# Shaping a minibinder against the RelE toxin

The target is RelE from Pseudonocardia, the mRNA-degrading endonuclease of a RelBE toxin-antitoxin system. Its site is a face of beta strands bordered by loops and a helix.

Target sequence: MSYTIKVYPEVQAAIANLPPAGRTALAELYTVLELTPWAGPSVNPVANPDGELRNLPFGPDAAGLLTYLVLERDDEVHLVSLLWAG

The starting design was a 72-residue minibinder that met this face with two helices.

Starting sequence: MSEEEEKERIQIRKFLEQILNFKKRFGDSPEFRGLIRGMIELARRMGLPKLVEILEKILKGEMSEEEIRKYL

Folding the sequences together gives this model.
């Protein structure tokens, strides 16, 4: 079973502004999101380790930060925020 | 304003826009604070000391929404 990735409008804009290395790293990350989205770290790992909101550093030097929700009931992953600080 | 200061100011704007979106969506919650901690880690890793200072104030509740909007 795989998850469908849904991309919020502000994340679509952020993706469009990624440098090539960031776009490549994000593309590689889609496999993790589609198959094993729970592998990304919880935003609240102490109090809510199984929470749906995940905050995943990515890309060279971990210069990117992807925030996403796992909607298990709908088999969806929603990309909520993307920051690139490299 | 130097070119270096302008580049960091652009990053500050981006991060603070996301903080306002997170606050609207998640309120003042443990999840919201967790998101800010992730932003702090990124800002430190990328050498953005003014942004780190701002984010730490927000995490501590020491910066109002009005003050945040002054950066936008």
């Amino acid at each position: 079973m795989s998850y469908t990735i849904k991309v919020y409008p502000e994340v679509q804009a952020a993706i469009a502004n990624l440098p090539p290395a960031g776009r490549t790293a994000l593309a590689e990350l889609y496999t993790v999101l589609e198959l094993t989205p729970w592998a990304g770290p919880s935003v609240n790992p102490v109090a809510n380790p199984d929470g749906e909101l995940r905050n995943l550093p990515f890309g060279p030097d971990a210069a990117g930060l992807l925030t996403y929700l796992v909607l298990e009931r709908d088999d969806e992953v929603h990309l909520v925020s993307l920051l690139w600080a490299g | 304003m130097s070119e270096e200061e302008e580049k960091e100011r652009i990053q500050i704007r981006k991060f603070l826009e996301q903080i306002l979106n997170f606050k609207k969506r998640f309120g003042d919650s443990p999840e919201f604070r967790g998101l800010i901690r992730g932003m702090i880690e990124l800002a430190r890793r990328m050498g953005l000391p003014k942004l780190v200072e701002i984010l730490e104030k927000i995490l501590k509740g020491e910066m109002s929404e009005e003050e945040i909007r002054k950066y936008l």

All structures and binding effects here are computed predictions, with nothing measured. At each step, a script mutated the running best, and only improvements were carried forward.

## Step 1: Positions 31, 35 and 42

The mutations were E to L at position 31, L to A at 35 and L to I at 42, all in helix 2. E31 had hydrogen-bonded to the target's N48 and, like L35, touched its V43 and L53. L42 had rested on the target's A63, L65 and A85.

Set against the running best, this variant was a far weaker predicted binder. It could not be placed reliably, and no single mutation can be blamed.

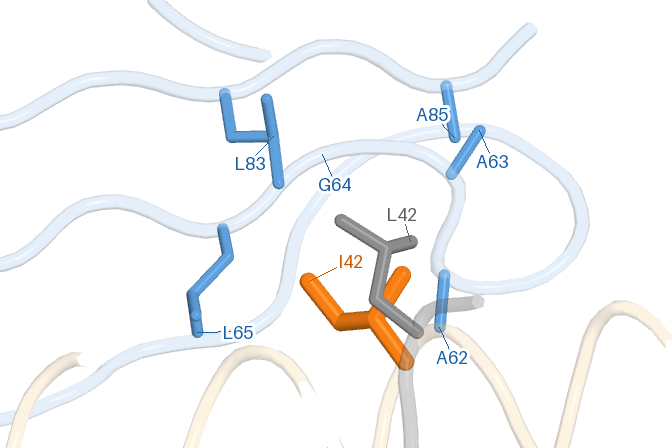
L to I at position 42 near the target's A63, L65 and A85, with the old side chain gray, the new one orange and target residues blue. Each close-up shows one of several predicted models, with close polar atoms joined by dashes; some don't hold up in repeat predictions, and the text doesn't count them.

## Step 2: Position 14

In helix 1, K became E at position 14. The lysine had only grazed the target's L83.

Modelled with the target, the variant seemed much weaker, with no dependable binding position. The charge reversal may have mattered, but the contacts do not explain the loss.

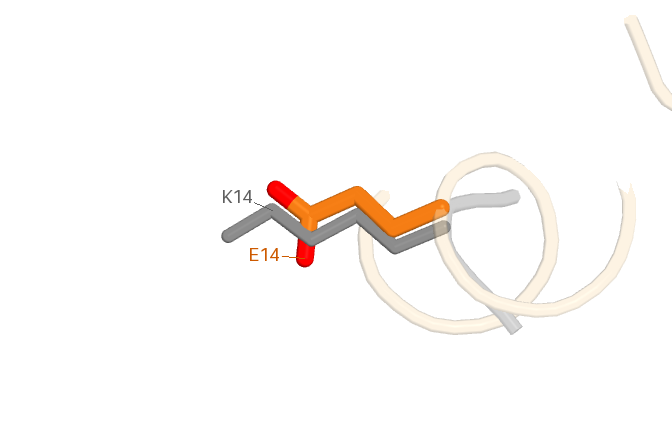
K to E at position 14, with no target residue close enough to draw.

## Step 3: Positions 15, 26 and 39

This step combined F to W at position 15, F to E at 26 and M to L at 39. F15 and M39 had shared the target's L83, while F26 touched its L53.

Binding was expected to fall steeply, and the complex became uncertain. Putting a charge against leucine is one plausible cause, though it was not isolated.

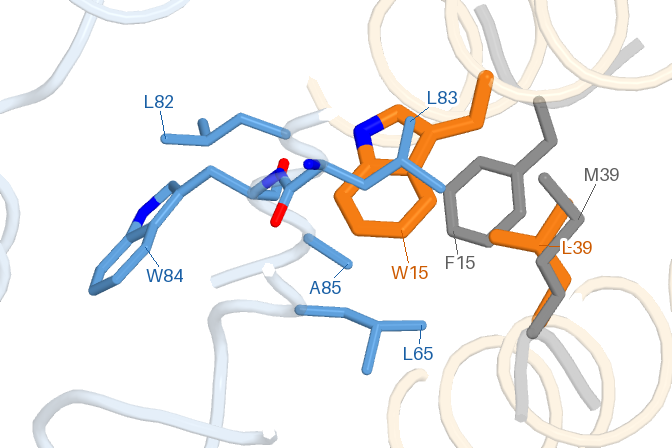
F to W at position 15 and M to L at 39, laid onto the earlier pose near the target's L83 and A85.

## Step 4: Position 31

The mutation was E to V at position 31, where glutamate had reached the target's V43, N48 and L53.

This was a far weaker predicted hit than the running best, with no trustworthy placement. Valine cannot make the hydrogen bond to N48 and suits helices poorly, and either could have contributed.

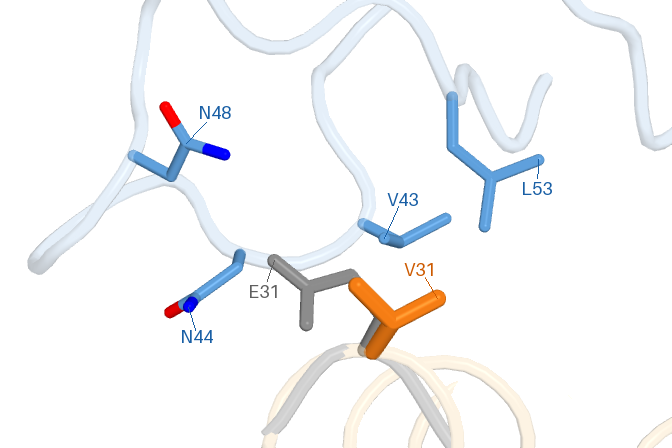
E to V at position 31, laid onto the earlier pose beside the target's V43, N48 and L53.

## Step 5: Position 18

Next came Q to V at position 18. The glutamine had hydrogen-bonded to the target's S81 and leaned on its L83.

With valine introduced, the binder became much weaker in the prediction, and its orientation was unresolved. A short, branched side chain probably lacked the reach needed here.

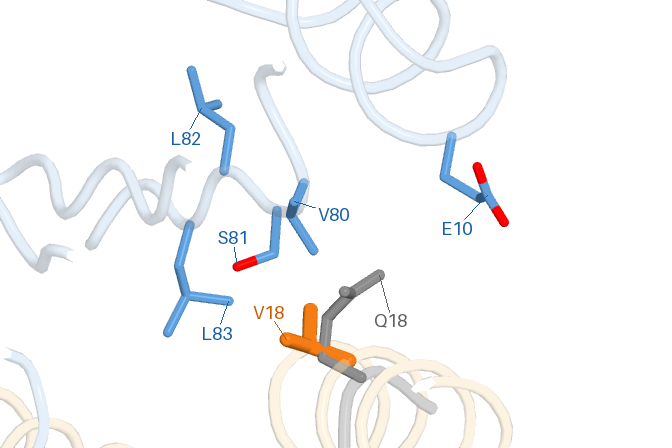
Q to V at position 18, near the target's S81 and L83.

## Step 6: Position 42

The mutation was L to F at position 42, where leucine had sat against the target's A63, L65 and A85.

The predicted complex was tighter, and this became the running best. F42 kept those neighbors and added the target's G64, suggesting that the broad ring filled this nonpolar patch better. The binder's F22 also shifted from the target's T67 and S81 to its L53 and V80.

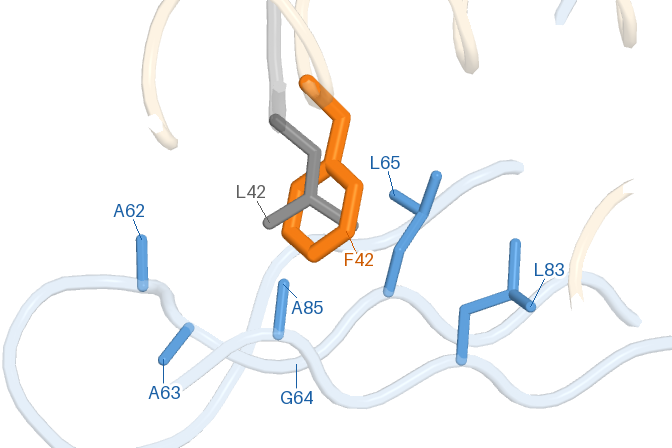
L to F at position 42, among the target's A63, G64, L65 and A85.

## Step 7: Positions 26, 31 and 35

The mutations were F to M at position 26, E to S at 31 and L to Y at 35. F26 had been nestled among the target's Y8, L69 and V80. E31 had hydrogen-bonded to its N44 and N48, and L35 had touched its T67.

Against the running best, the variant was a weaker predicted binder. M26 retained only L69, and S31 hardly reached the target. Y35 gained a hydrogen bond to the target's S81, apparently too little to compensate.

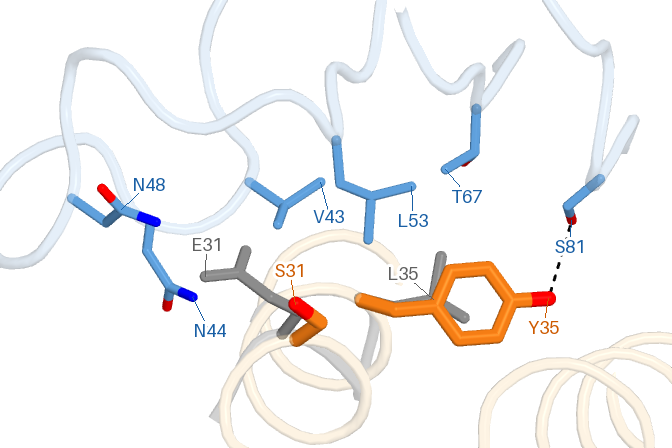
L to Y at position 35 and E to S at 31, near the target's N44, N48, T67 and S81.

## Step 8: Position 4

Early in helix 1, E became A at position 4. The glutamate had no lasting contact with the target.

In the modelled complex, the variant seemed about the same as a binder and was not kept. Alanine also stayed clear of the target, which probably explains the tie.

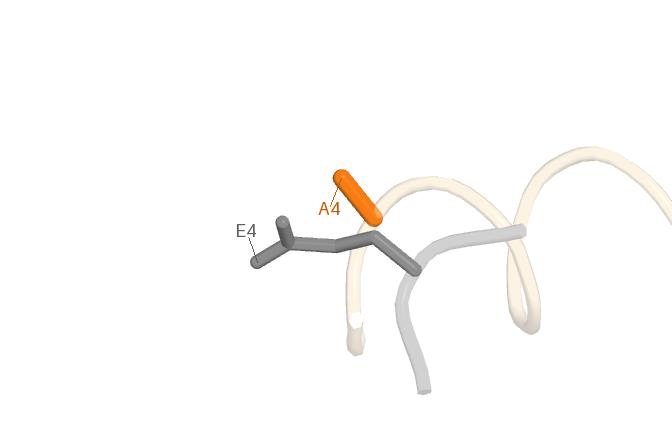
E to A at position 4, with no target residue near enough to show.

## Step 9: Positions 22, 30 and 45

This step combined F to W at position 22, P to H at 30 and R to V at 45. F22 had lain on the target's L53 and V80, and P30's backbone had hydrogen-bonded to its N44. R45 had bonded to the backbone of the target's D61 and A62.

Binding was expected to drop sharply, and no reliable complex emerged. Tryptophan may have crowded the strands, and valine cannot replace arginine's hydrogen bonds, but these effects were not separated.

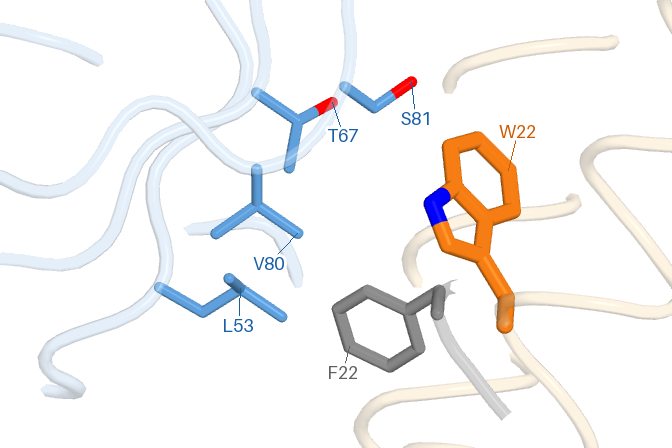
F to W at position 22, near the target's L53, T67, V80 and S81.

## Step 10: Positions 6, 30 and 46

The mutations were E to R at position 6, P to N at 30 and M to H at 46. E6 had no regular target partner, P30 had its backbone bond to the target's N44, and M46 had touched the target's A63 and A85.

The result was a stronger predicted hit, and all three mutations were carried forward. R6 stayed off the target, and N30 preserved the backbone bond. H46 kept methionine's neighbors and hydrogen-bonded to the backbone of the target's A62, which R45 stopped doing. That bond may have helped, but the credit belongs to the group.

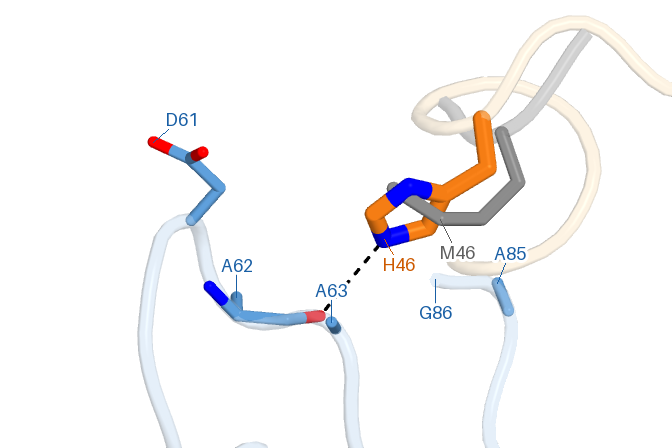
M to H at position 46, beside the target's A62, A63 and A85.

## Step 11: Positions 30, 42 and 46

Here the mutations were N to P at position 30, F to L at 42 and H to M at 46. N30 and H46 had held the target's N44 and A62 through hydrogen bonds, while F42 covered its A63, G64, L65 and A85.

Once these were introduced, predicted binding became far weaker. P30 and M46 lacked those bonds, and L42 lost G64 and L65. This was the starting design plus R6, so arginine alone apparently could not sustain the earlier gains.

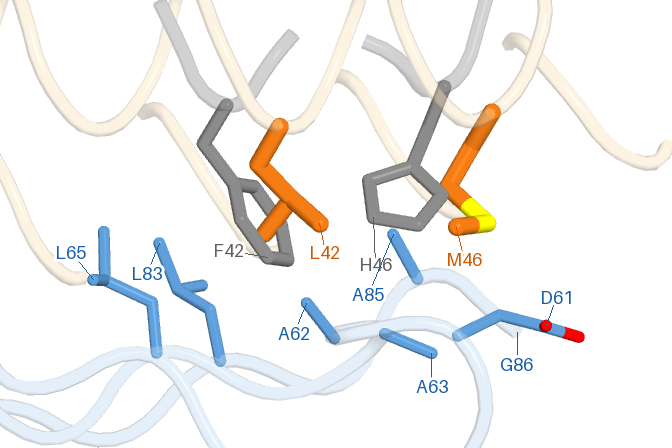
F to L at position 42 and H to M at 46, near the target's A62, A63, L65 and A85.

## Step 12: Position 35

The mutation was L to H at position 35, where leucine had rested on the target's T67.

The modelled complex was weaker, although H35 kept that contact and added a hydrogen bond to T67. The bond may not have repaid the cost of pulling a polar ring out of water.

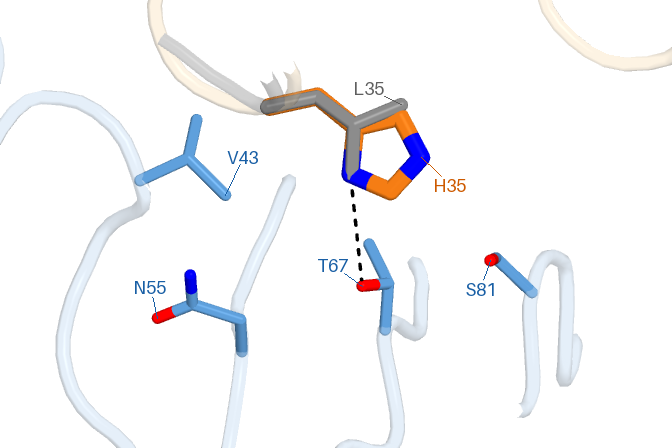
L to H at position 35, near the target's V43, N55, T67 and S81.

## Step 13: Positions 11, 25 and 26

Helix 1 received Q to L at position 11, R to Y at 25 and F to L at 26. Q11 had hydrogen-bonded to the backbone of the target's W84. R25 had formed a salt bridge with the target's E10 and shared its Y8 with F26, which also touched its L69 and V80.

Compared with the running best, this was a far weaker predicted binder. L11 touched the target's A85, but Y25 had no consistent partner and L26 only brushed its L53. The end of helix 1 seems to have lost its anchor.

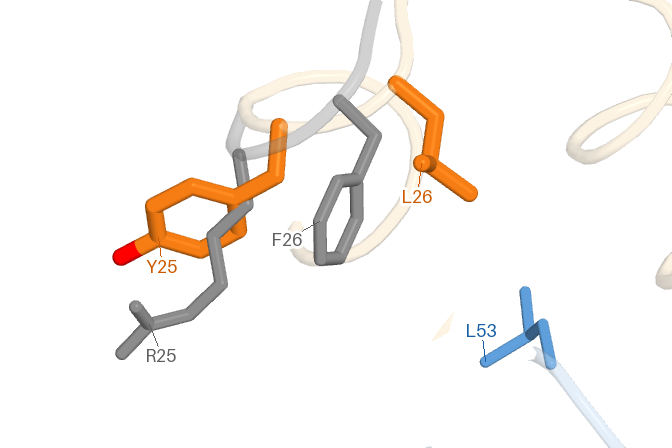
F to L at position 26 and R to Y at 25 near the target's L53, with the old binder laid onto the new pose.

## Step 14: Positions 15, 18 and 48

The mutations were F to A at position 15, Q to M at 18 and L to F at 48. F15 and Q18 had touched the target's L83, with Q18 also bonding to its S81. L48, in a binder loop, had no persistent target contact.

Modelled in complex, the variant seemed stronger, and it became the running best. A15 still met L83, M18 spanned the target's E10, V11 and S81, and F48 reached its A85. F42 traded the target's A63 and G64 for L83 and W84. Shrinking position 15 may have allowed this repacking, though no mutation was isolated.

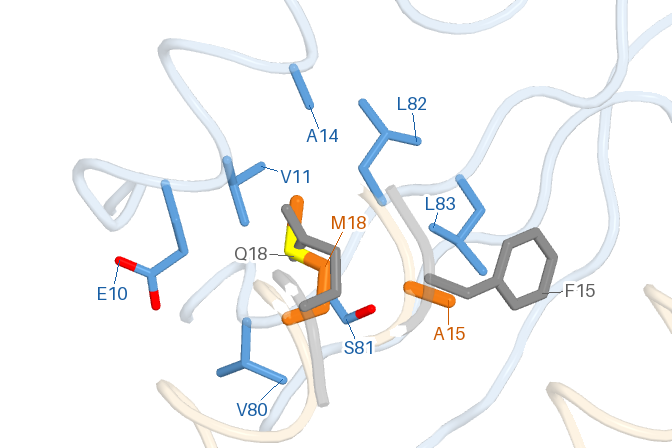
Q to M at position 18 and F to A at 15, near the target's E10, V11, S81 and L83.

## Step 15: Positions 30, 38 and 42

This step combined N to Q at position 30, G to N at 38 and F to H at 42. N30's backbone had bonded to the target's N44, and G38 had skimmed its N55 and L65. F42 had lain against the target's L65, L83, W84 and A85.

Binding was expected to fall. Q30 kept the backbone bond, N38 bonded to N55, and H42 bonded to the backbone of the target's A62 and A63. However, H42 lost L83 and W84, suggesting that nonpolar coverage mattered more.

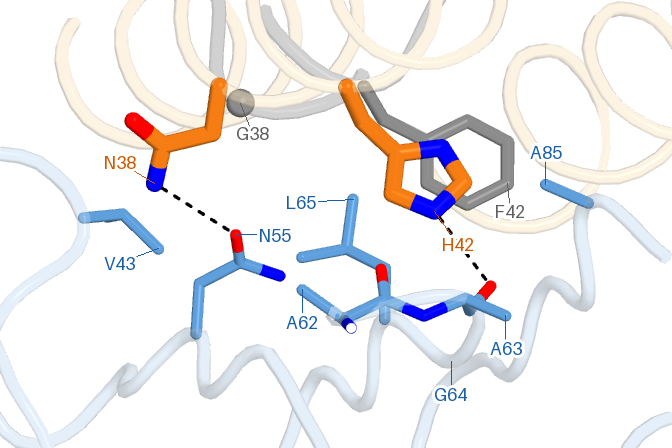
F to H at position 42 and G to N at 38, near the target's N55, A62, A63 and L65.

## Step 16: Position 21

The mutation was N to R at position 21, where asparagine had touched the target's E10.

This was a much weaker predicted hit than the running best, despite a new salt bridge to E10. The binder's M18 lost the target's E10 and V11, and its A15 lost the target's L83. The long arginine may have displaced better packing.

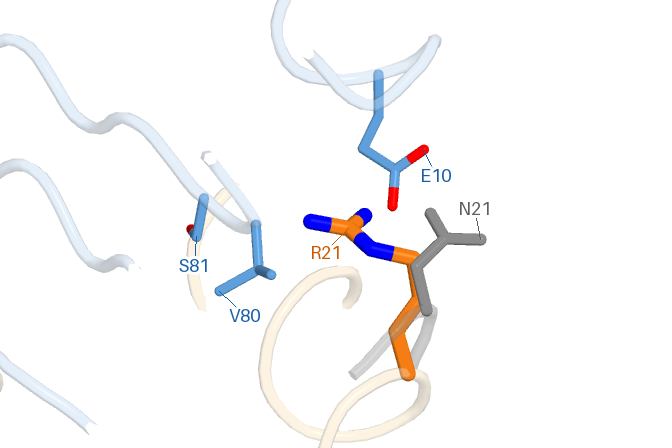
N to R at position 21, near the target's E10, V80 and S81.

## Step 17: Positions 11, 25 and 38

The mutations were Q to V at position 11, R to H at 25 and G to I at 38. Q11 had bonded to the target's W84 backbone, R25 had engaged its Y8 and E10, and G38 had scarcely met its N55 and L65.

With these introduced, the binder was predicted to be weaker. I38 gained packing against the target's V43, N55 and L65. V11 lost the backbone bond, though, and H25 replaced the salt bridge with a hydrogen bond, probably a poor trade overall.

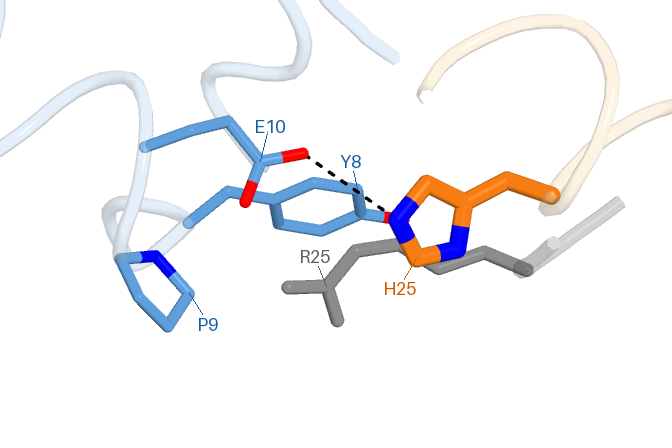
R to H at position 25, beside the target's Y8, P9 and E10.

## Step 18: Position 46

The mutation was H to E at position 46. Histidine had bonded to the target's A62 backbone and touched its A85.

The predicted complex was far weaker, and its arrangement was uncertain. Charged glutamate cannot donate a hydrogen bond and, unlike histidine or methionine, may have been repelled by the target's nearby D61.

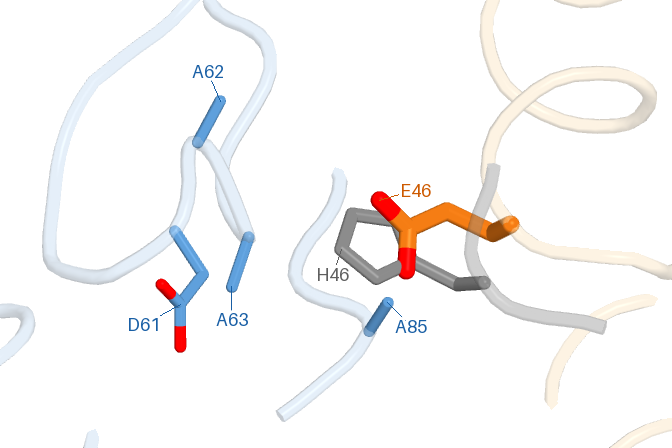
H to E at position 46, near the target's D61, A62, A63 and A85.

## What this target wants

The best design overall came from step 14, with a confidently modelled interface and far better predicted binding than the start. Its new residues were R6, A15, M18, N30, F42, H46 and F48.

Final sequence: MSEEERKERIQIRKALEMILNFKKRFGDSNEFRGLIRGMIEFARRHGFPKLVEILEKILKGEMSEEEIRKYL

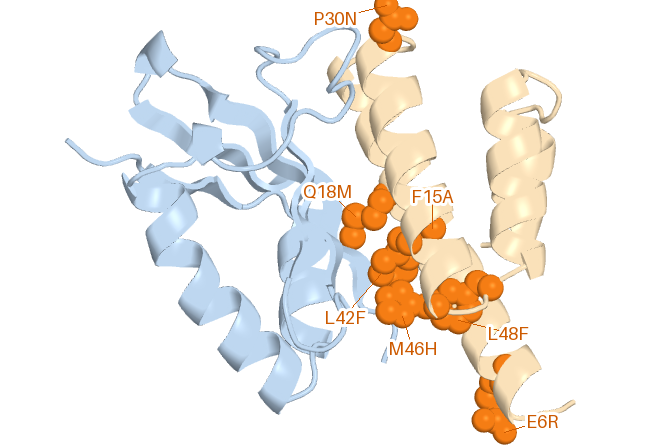
The final complex, with the target pale blue, the binder pale orange and side chains that differ from the start as orange spheres.

The predictions favor nonpolar coverage of the target's strands. The clearest case was phenylalanine at binder position 42, over the target's L65, L83, W84 and A85. The best design also used F22 and F26 around the target's V80, and L35 on its T67. A small residue at 15, a long flexible one at 18 and an aromatic at 48 were favored as a set.

Around that core, the predictions favor polar side chains with enough reach. The binder's Q11 met the target's W84 backbone, R25 its E10, E31 its N48, and R45 and H46 its D61–A62 loop.

They disfavor valine at binder positions 18 and 31, glutamate at 14 and 46, histidine at 35 and arginine at 21. A new hydrogen bond or salt bridge did not by itself improve predicted binding, particularly when nearby packing was lost.